# Fitting a nanobody to a KTSC domain-containing protein

The surface in question was a largely helical patch, with adjoining loops, on a KTSC domain-containing protein from Eubacteriales. The binder was a nanobody (VHH), and each mutant was compared with its parent sequence, the best design up to that point. All structures and binding effects described here were predicted by computation, and none was measured.

Target sequence: MDINFNIGFGKIDSLSWDSSLLKIQFSNGEVIVYENITFTEYQQLLSYLTAADKLSIEAMLNEMEMYHVHYVA

Starting nanobody: QVQLQESGGGLVQAGGSLRLSCAASGNTFSIQSMGWYRQAPGKEREFVAGINDVGTFYADSVKGRFTISRDNAKNTVYLQMNSLKPEDTAVYYCAADLYGEEDIYWGQGTQVTVSS

Modelled complex:
């Protein structure tokens, strides 16, 4: 049985940060923008992505979805 | 390569507590993060809690009731589950992510059953 994560956004294709907005493009084509993300939080996510730390990436995305305003762009 | 062994599951009444343990063996120095997931009958496996060198992480449904902790000397991660509800009934899986490896390592799971 394949492991399913509740985040449901697929693999991250790209991300960018500008003026507290974190924009993530997922491999399924969906783009999500998270508000009020500090540069330090962005750098932390980049660190997890560089390390391919999949559990930490998922955990951080789950927290951002819980505690930050976000919308589909 | 790591192996993960869960323990501590069981039957408990609503409002009760359980503490799960997950002992890691093998290439434990490469572990970047560990966590707990659960799967209830008829549902997808879902994230419960995670821990890495930066901090701890929780699903909204368990925040304030569950606490993840780690004993690095024993290569063991714990999940303290308080104020248990029937909806917490599931098989709980320990997971580990290793630096430089593509796959997540999983334990065999331990059953937690919360009766009303």
């Amino acid at each position: 049985m394949d492991i399913n994560f509740n985040i449901g956004f697929g693999k991250i294709d790209s991300l960018s940060w500008d003026s507290s907005l974190l924009k993530i493009q997922f491999s399924n084509g969906e783009v999500i923008v998270y508000e009020n993300i500090t540069f330090t939080e962005y750098q932390q996510l980049l660190s997890y992505l560089t390390a391919a730390d999949k559990l930490s990436i998922e955990a951080m995305l789950n927290e951002m979805e819980m505690y930050h305003v976000h919308y589909v762009a | 390569q790591v192996q993960l062994q869960e323990s501590g599951g069981g039957l408990v009444q609503a409002g009760g507590s359980l503490r799960l343990s997950c002992a890691a063996s093998g290439n434990t120095f490469s572990i970047q993060s560990m966590g707990w997931y659960r799967q209830a009958p008829g549902k997808e496996r879902e994230f419960v809690a995670g821990i890495n060198d930066v901090g701890t992480f929780y699903a909204d449904s368990v925040k304030g009731r569950f606490t993840i902790s780690r004993d690095n000397a024993k290569n063991t991660v714990y999940l303290q589950m308080n104020s248990l509800k029937p909806e917490d009934t599931a098989v709980y899986y320990c997971a580990a992510d290793l630096y430089g490896e593509e796959d997540i390592y999983w334990g065999q799971g331990t059953q937690v059953t919360v009766s009303s």

Residues are numbered sequentially along each chain, without an antibody numbering scheme. The starting nanobody could not be placed on the target with confidence.

## 1. E102L

In this binder, E102L was predicted to reduce binding. The replacement exchanged a CDR3 carboxylate for a hydrophobic side chain, but neither version had a reliable pose, so there were no contacts to explain the result. The starting design remained the parent sequence.

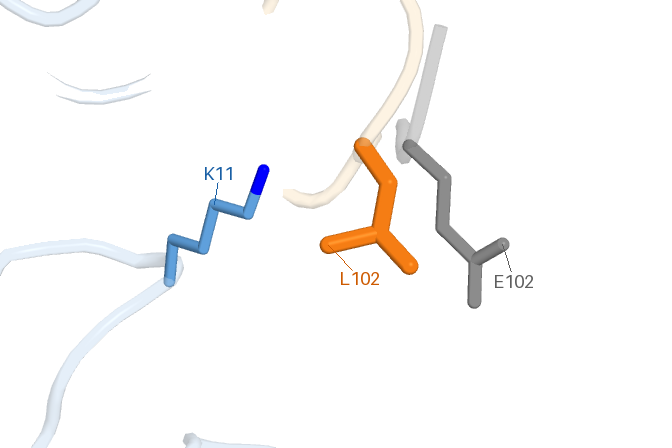
E102L near target Lys11, with the old binder laid onto the new pose; close-ups show old side chains in gray, new ones in orange and target residues in blue. In every panel, a dashed line is a polar contact in that particular model; some don't hold up in repeat predictions, and the text doesn't count them.

## 2. S33M+D103T

As a result of S33M+D103T, predicted affinity decreased. A small CDR1 hydroxyl gave way to a long nonpolar chain, and CDR3 lost a negative charge. The complex remained ill defined, and neither replacement could be blamed separately. Both were dropped.

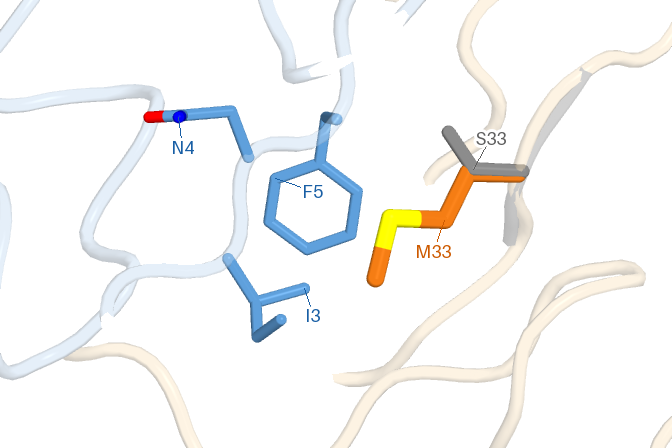
S33M with target Ile3, Asn4 and Phe5, the old binder laid onto the new pose.

## 3. I104E

For the I104E mutant, computed affinity fell relative to the parent sequence. An acid replaced a branched hydrophobic residue in CDR3. Burying a charge is costly, but without a dependable pose for either design that explanation was only a guess. Ile104 stayed.

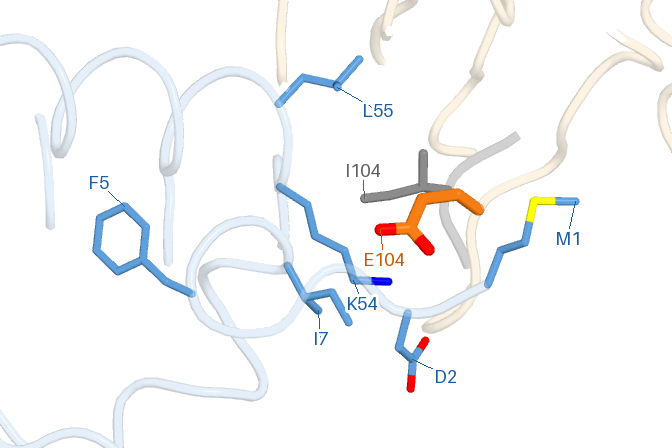
I104E with target Phe5, Ile7, Lys54 and Leu55.

## 4. F57G

With F57G introduced, the predicted affinity of the binder rose sharply. A credible pose emerged, in which Gly57 of CDR2 just grazed target Ala59 and Glu63. Glycine offered almost no contact of its own, so the likely benefit was clearance: without the ring, CDR2 could lie close against the helix. This mutant became the parent sequence.

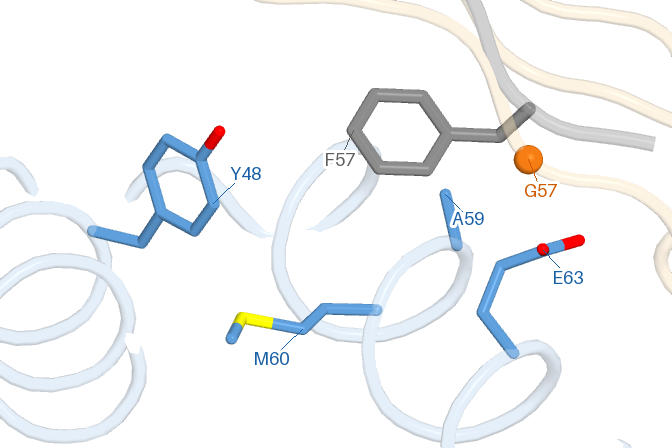
F57G with target Tyr48, Ala59, Met60 and Glu63.

## 5. A59T

When A59T was introduced, the modelled complex was about as tight as before. In CDR2, binder Ala59 had brushed target Asn62 and Met66, whereas threonine formed a hydrogen bond to Asn62. Such a bond may do little more than replace one to water. The parent sequence was unchanged.

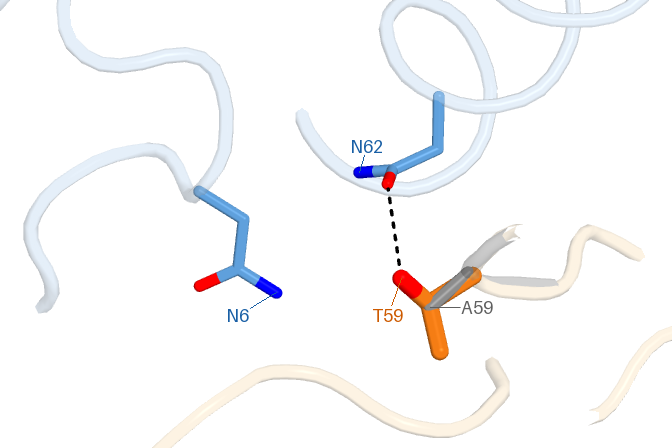
A59T with target Asn6 and Asn62.

## 6. F29D+A59T

Once F29D+A59T was made, the predicted interaction was strengthened. Binder Thr59 again hydrogen-bonded to target Asn62, while CDR1 position 29 made no persistent contact as either phenylalanine or aspartate. Since A59T alone had been neutral, the gain pointed to F29D, alone or together with the threonine. The contacts did not explain it, although an effect on loop conformation was conceivable. Both replacements were carried forward.

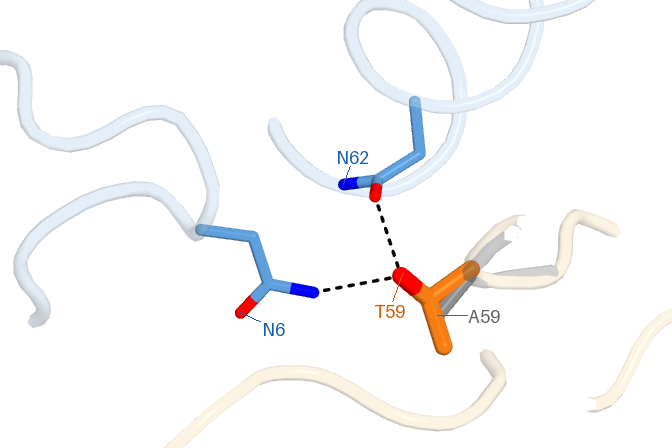
A59T in the double mutant, with target Asn6 and Asn62.

## 7. G57F+T59A

In this binder, G57F+T59A greatly reduced predicted binding. The parent's pose, with Gly57 skimming target Ala59 and Glu63 and Thr59 bonded to target Asn62, gave way to an uncertain one. Alanine at binder position 59 had been compatible with a defined complex in mutant 4, so the restored ring was the probable cause. Neither reversion was kept.

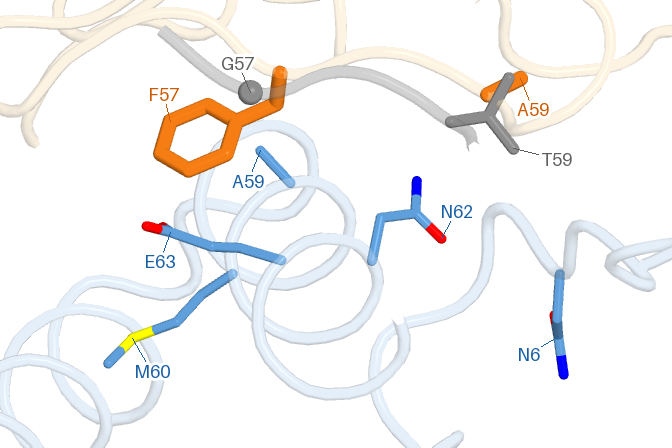
G57F+T59A with target Ala59, Met60, Asn62 and Glu63.

## 8. S33H+D97W

As a result of S33H+D97W, computed affinity decreased steeply. In the parent sequence, Ser33 of CDR1 hydrogen-bonded to target Asp53. Asp97 of CDR3 lay against target Asp53 and Leu55, despite the like charge of the former, and hydrogen-bonded to the backbone of target Lys54 and Leu55. The mutant had no reliable pose and was discarded. Either ring could plausibly have crowded this compact polar site.

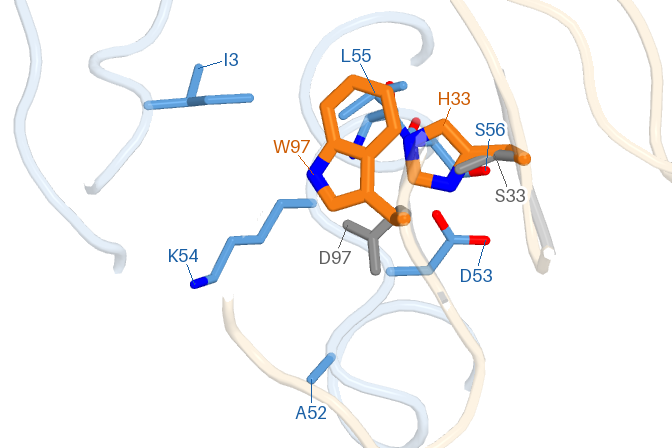
S33H+D97W laid onto the earlier design's pose, with target Asp53, Lys54, Leu55 and Ser56.

## 9. N52T

For the N52T mutant, predicted affinity fell far below that of the parent sequence. Asn52 of CDR2 had hydrogen-bonded to target Tyr48 and Ser56, and with threonine the binder could no longer be placed confidently. The shorter, branched side chain presumably lacked the reach and geometry with which the amide bridged those hydroxyls. Asn52 was retained.

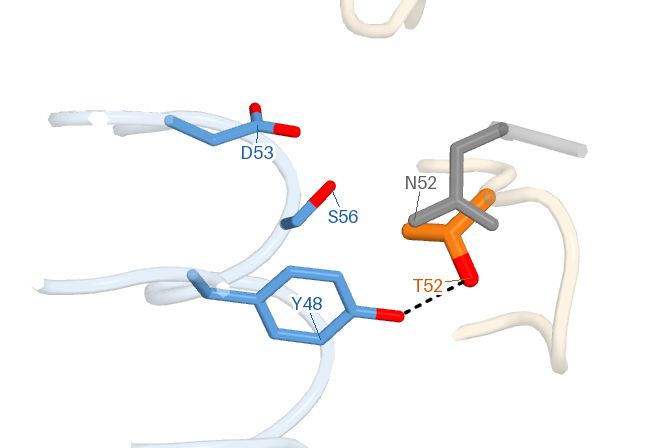
N52T with target Tyr48, Asp53 and Ser56.

## 10. G57Q+T59A

With G57Q+T59A introduced, modelled affinity fell heavily. No dependable pose remained to support the close approach to target Ala59 and Glu63, and alanine had no hydroxyl to offer target Asn62. Flexible, polar glutamine thus fared much as phenylalanine had, which suggested that the difficulty at binder position 57 was size. The pair was set aside.

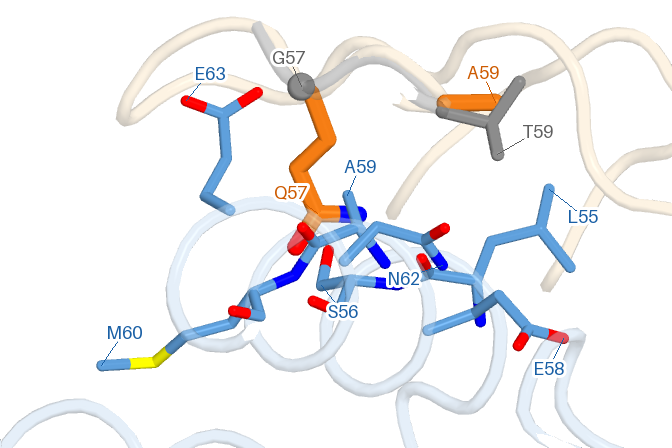
G57Q+T59A laid onto the earlier design's pose, with target Ala59, Met60, Asn62 and Glu63.

## 11. A96N

When A96N was introduced, the complex was predicted to be much weaker. Ala96 of CDR3 had made only glancing contact with target Leu55, yet asparagine left the pose unresolved. A larger polar group may have been unwelcome beside the leucine, or may have disturbed the loop next to binder Asp97. The alanine stayed.

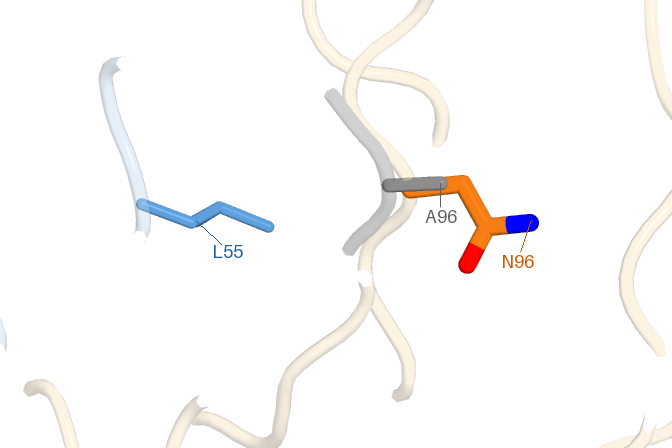
A96N with target Leu55.

## 12. V54T

Once V54T was made, the computed interaction was weakened. Val54 of CDR2 had lightly touched target Gln44 and Tyr48, and the similarly shaped threonine formed a hydrogen bond to Tyr48. The contacts alone did not account for the loss; perhaps the bond failed to repay the cost of stripping water from the hydroxyl. Valine was kept.

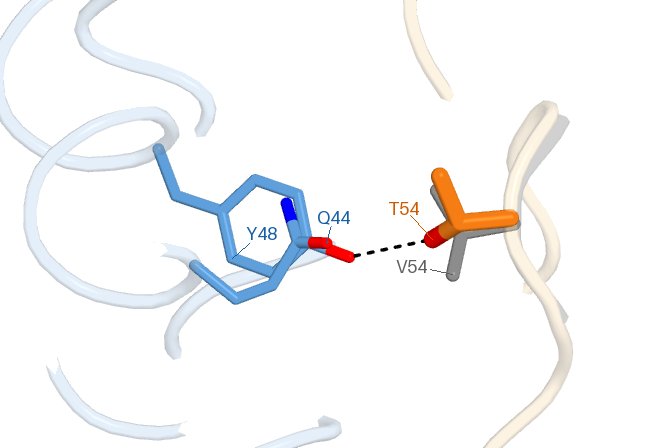
V54T with target Gln44 and Tyr48.

## 13. A95H+D97N

In this binder, A95H+D97N was predicted to reduce binding severely. In the parent's CDR3, Ala95 rested on target Leu55 and Asp97 held the backbone of target Lys54 and Leu55, but the mutant had no trustworthy pose. Any relief of repulsion from target Asp53 was apparently outweighed, whether by the bulk of histidine or by the amide being a poorer partner for that backbone. Both replacements were dropped.

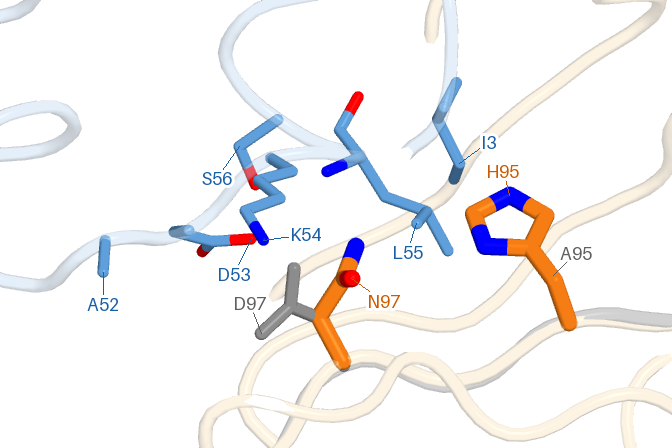
A95H+D97N laid onto the earlier design's pose, with target Asp53, Lys54, Leu55 and Ser56.

## 14. D53A+G55F

As a result of D53A+G55F, predicted affinity increased. Neither CDR2 position had made lasting contact before, and binder Ala53 still made none, but Phe55 now lay against target Ala59, Met60 and Glu63. Elsewhere, binder Asp97 gained a salt bridge to target Lys54. Covering the nonpolar part of the helix with a ring was an attractive explanation, though removing a negative charge from a binder facing an acidic target might also have helped. The two replacements were not tested apart, and both entered the parent sequence.

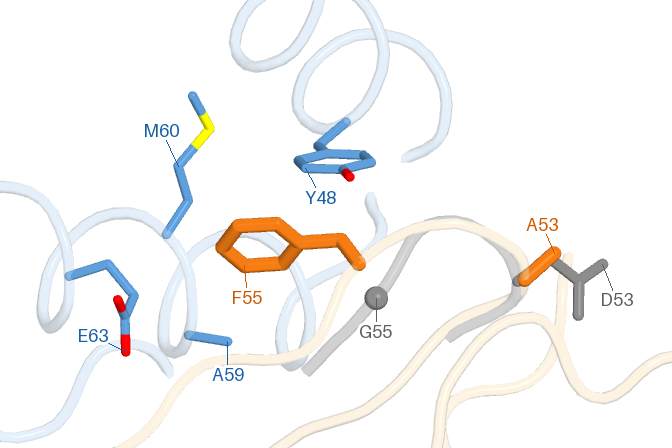
D53A+G55F with target Tyr48, Ala59, Met60 and Glu63.

## 15. S33R+G50K

For the S33R+G50K mutant, expected affinity fell a long way. Binder Ser33 had hydrogen-bonded to target Asp53, and Gly50 of CDR2 had just reached target Ala59. Positive charges might seem suited to an acidic surface, but no convincing pose survived, probably because one or both long side chains lacked room. Neither was adopted.

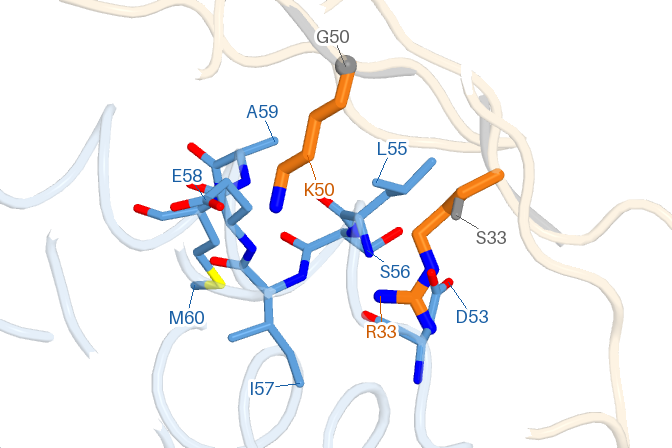
S33R+G50K laid onto the earlier design's pose, with target Asp53, Leu55, Glu58 and Ala59.

## 16. Y58Q+I104L

With Y58Q+I104L introduced, predicted affinity held roughly steady. CDR2 position 58 hydrogen-bonded to target Glu63 through backbone, and the bond survived the change of side chain. In CDR3, Ile104 had leaned on target Lys54 and Leu55, whereas leucine met only Leu55.

Binder Ser33 gained packing against target Leu55 while binder Ala95 lost it. Binder Asp97 no longer packed against target Lys54, and binder Lys63 lost its salt bridge to target Glu63. This reshuffling brought no net advantage, and the parent sequence stood.

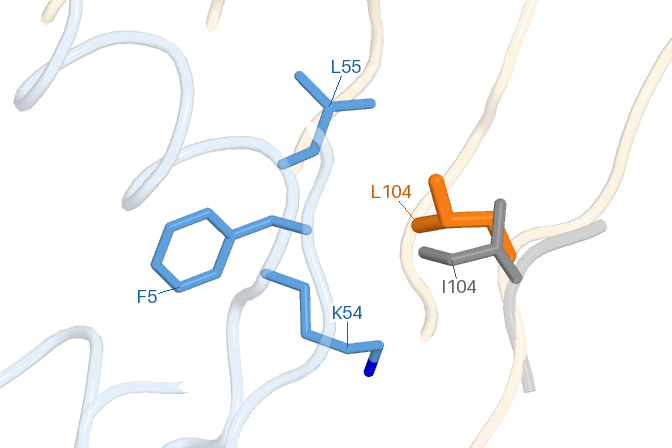
I104L with target Phe5, Lys54 and Leu55.

## The best design

Mutant 14 was the best overall, carrying F29D+D53A+G55F+F57G+A59T relative to the start. It was predicted to bind far better than the starting nanobody, although its interface was modelled with only moderate confidence.

Final nanobody: QVQLQESGGGLVQAGGSLRLSCAASGNTDSIQSMGWYRQAPGKEREFVAGINAVFTGYTDSVKGRFTISRDNAKNTVYLQMNSLKPEDTAVYYCAADLYGEEDIYWGQGTQVTVSS

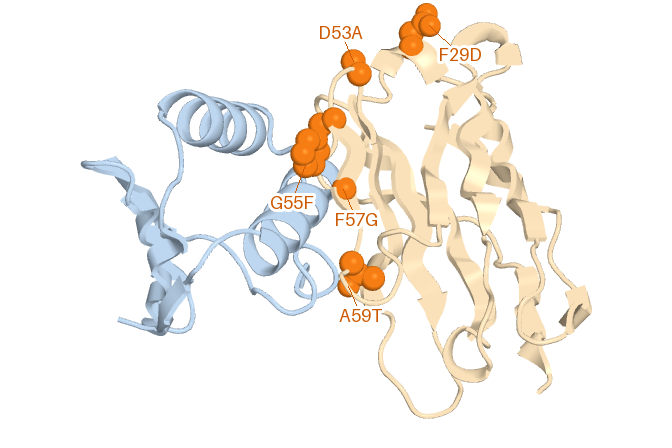
The whole final complex, with the target in pale blue, the binder in pale orange and side chains that differ from the start as orange spheres.

## What this target wants from a binder

Along the target helix from Ala59 to Glu63, the predictions favored a close-fitting CDR2. Glycine at binder position 57 appeared to provide clearance, while phenylalanine at 55, introduced together with Ala53, covered the patch around target Met60.

Around target Asp53 to Ser56, they favored compact polar side chains on the binder: Ser33 for target Asp53, Asn52 for target Tyr48 and Ser56, and Asp97 for the charge of target Lys54 and the adjoining backbone. Target Leu55 was met by the nonpolar binder residues Ala95, Ala96 and Ile104.

The framework also contributed, though it was never varied. Binder Tyr37 and Phe47 lay against the helix around target Glu58, binder Asp60 met target Met66, and binder Lys63 paired with target Glu63. Away from the contacts, aspartate was preferred to phenylalanine at binder position 29, at least alongside Thr59.

The predictions argued against bulk at binder position 57, threonine at 52, asparagine at 96, leucine at 102 and glutamate at 104. Large residues at 33, 50, 95 and 97 were also disfavored, though only in paired replacements. An added hydrogen bond was not enough by itself at either 54 or 59, and the largest predicted gain came from removing a side chain.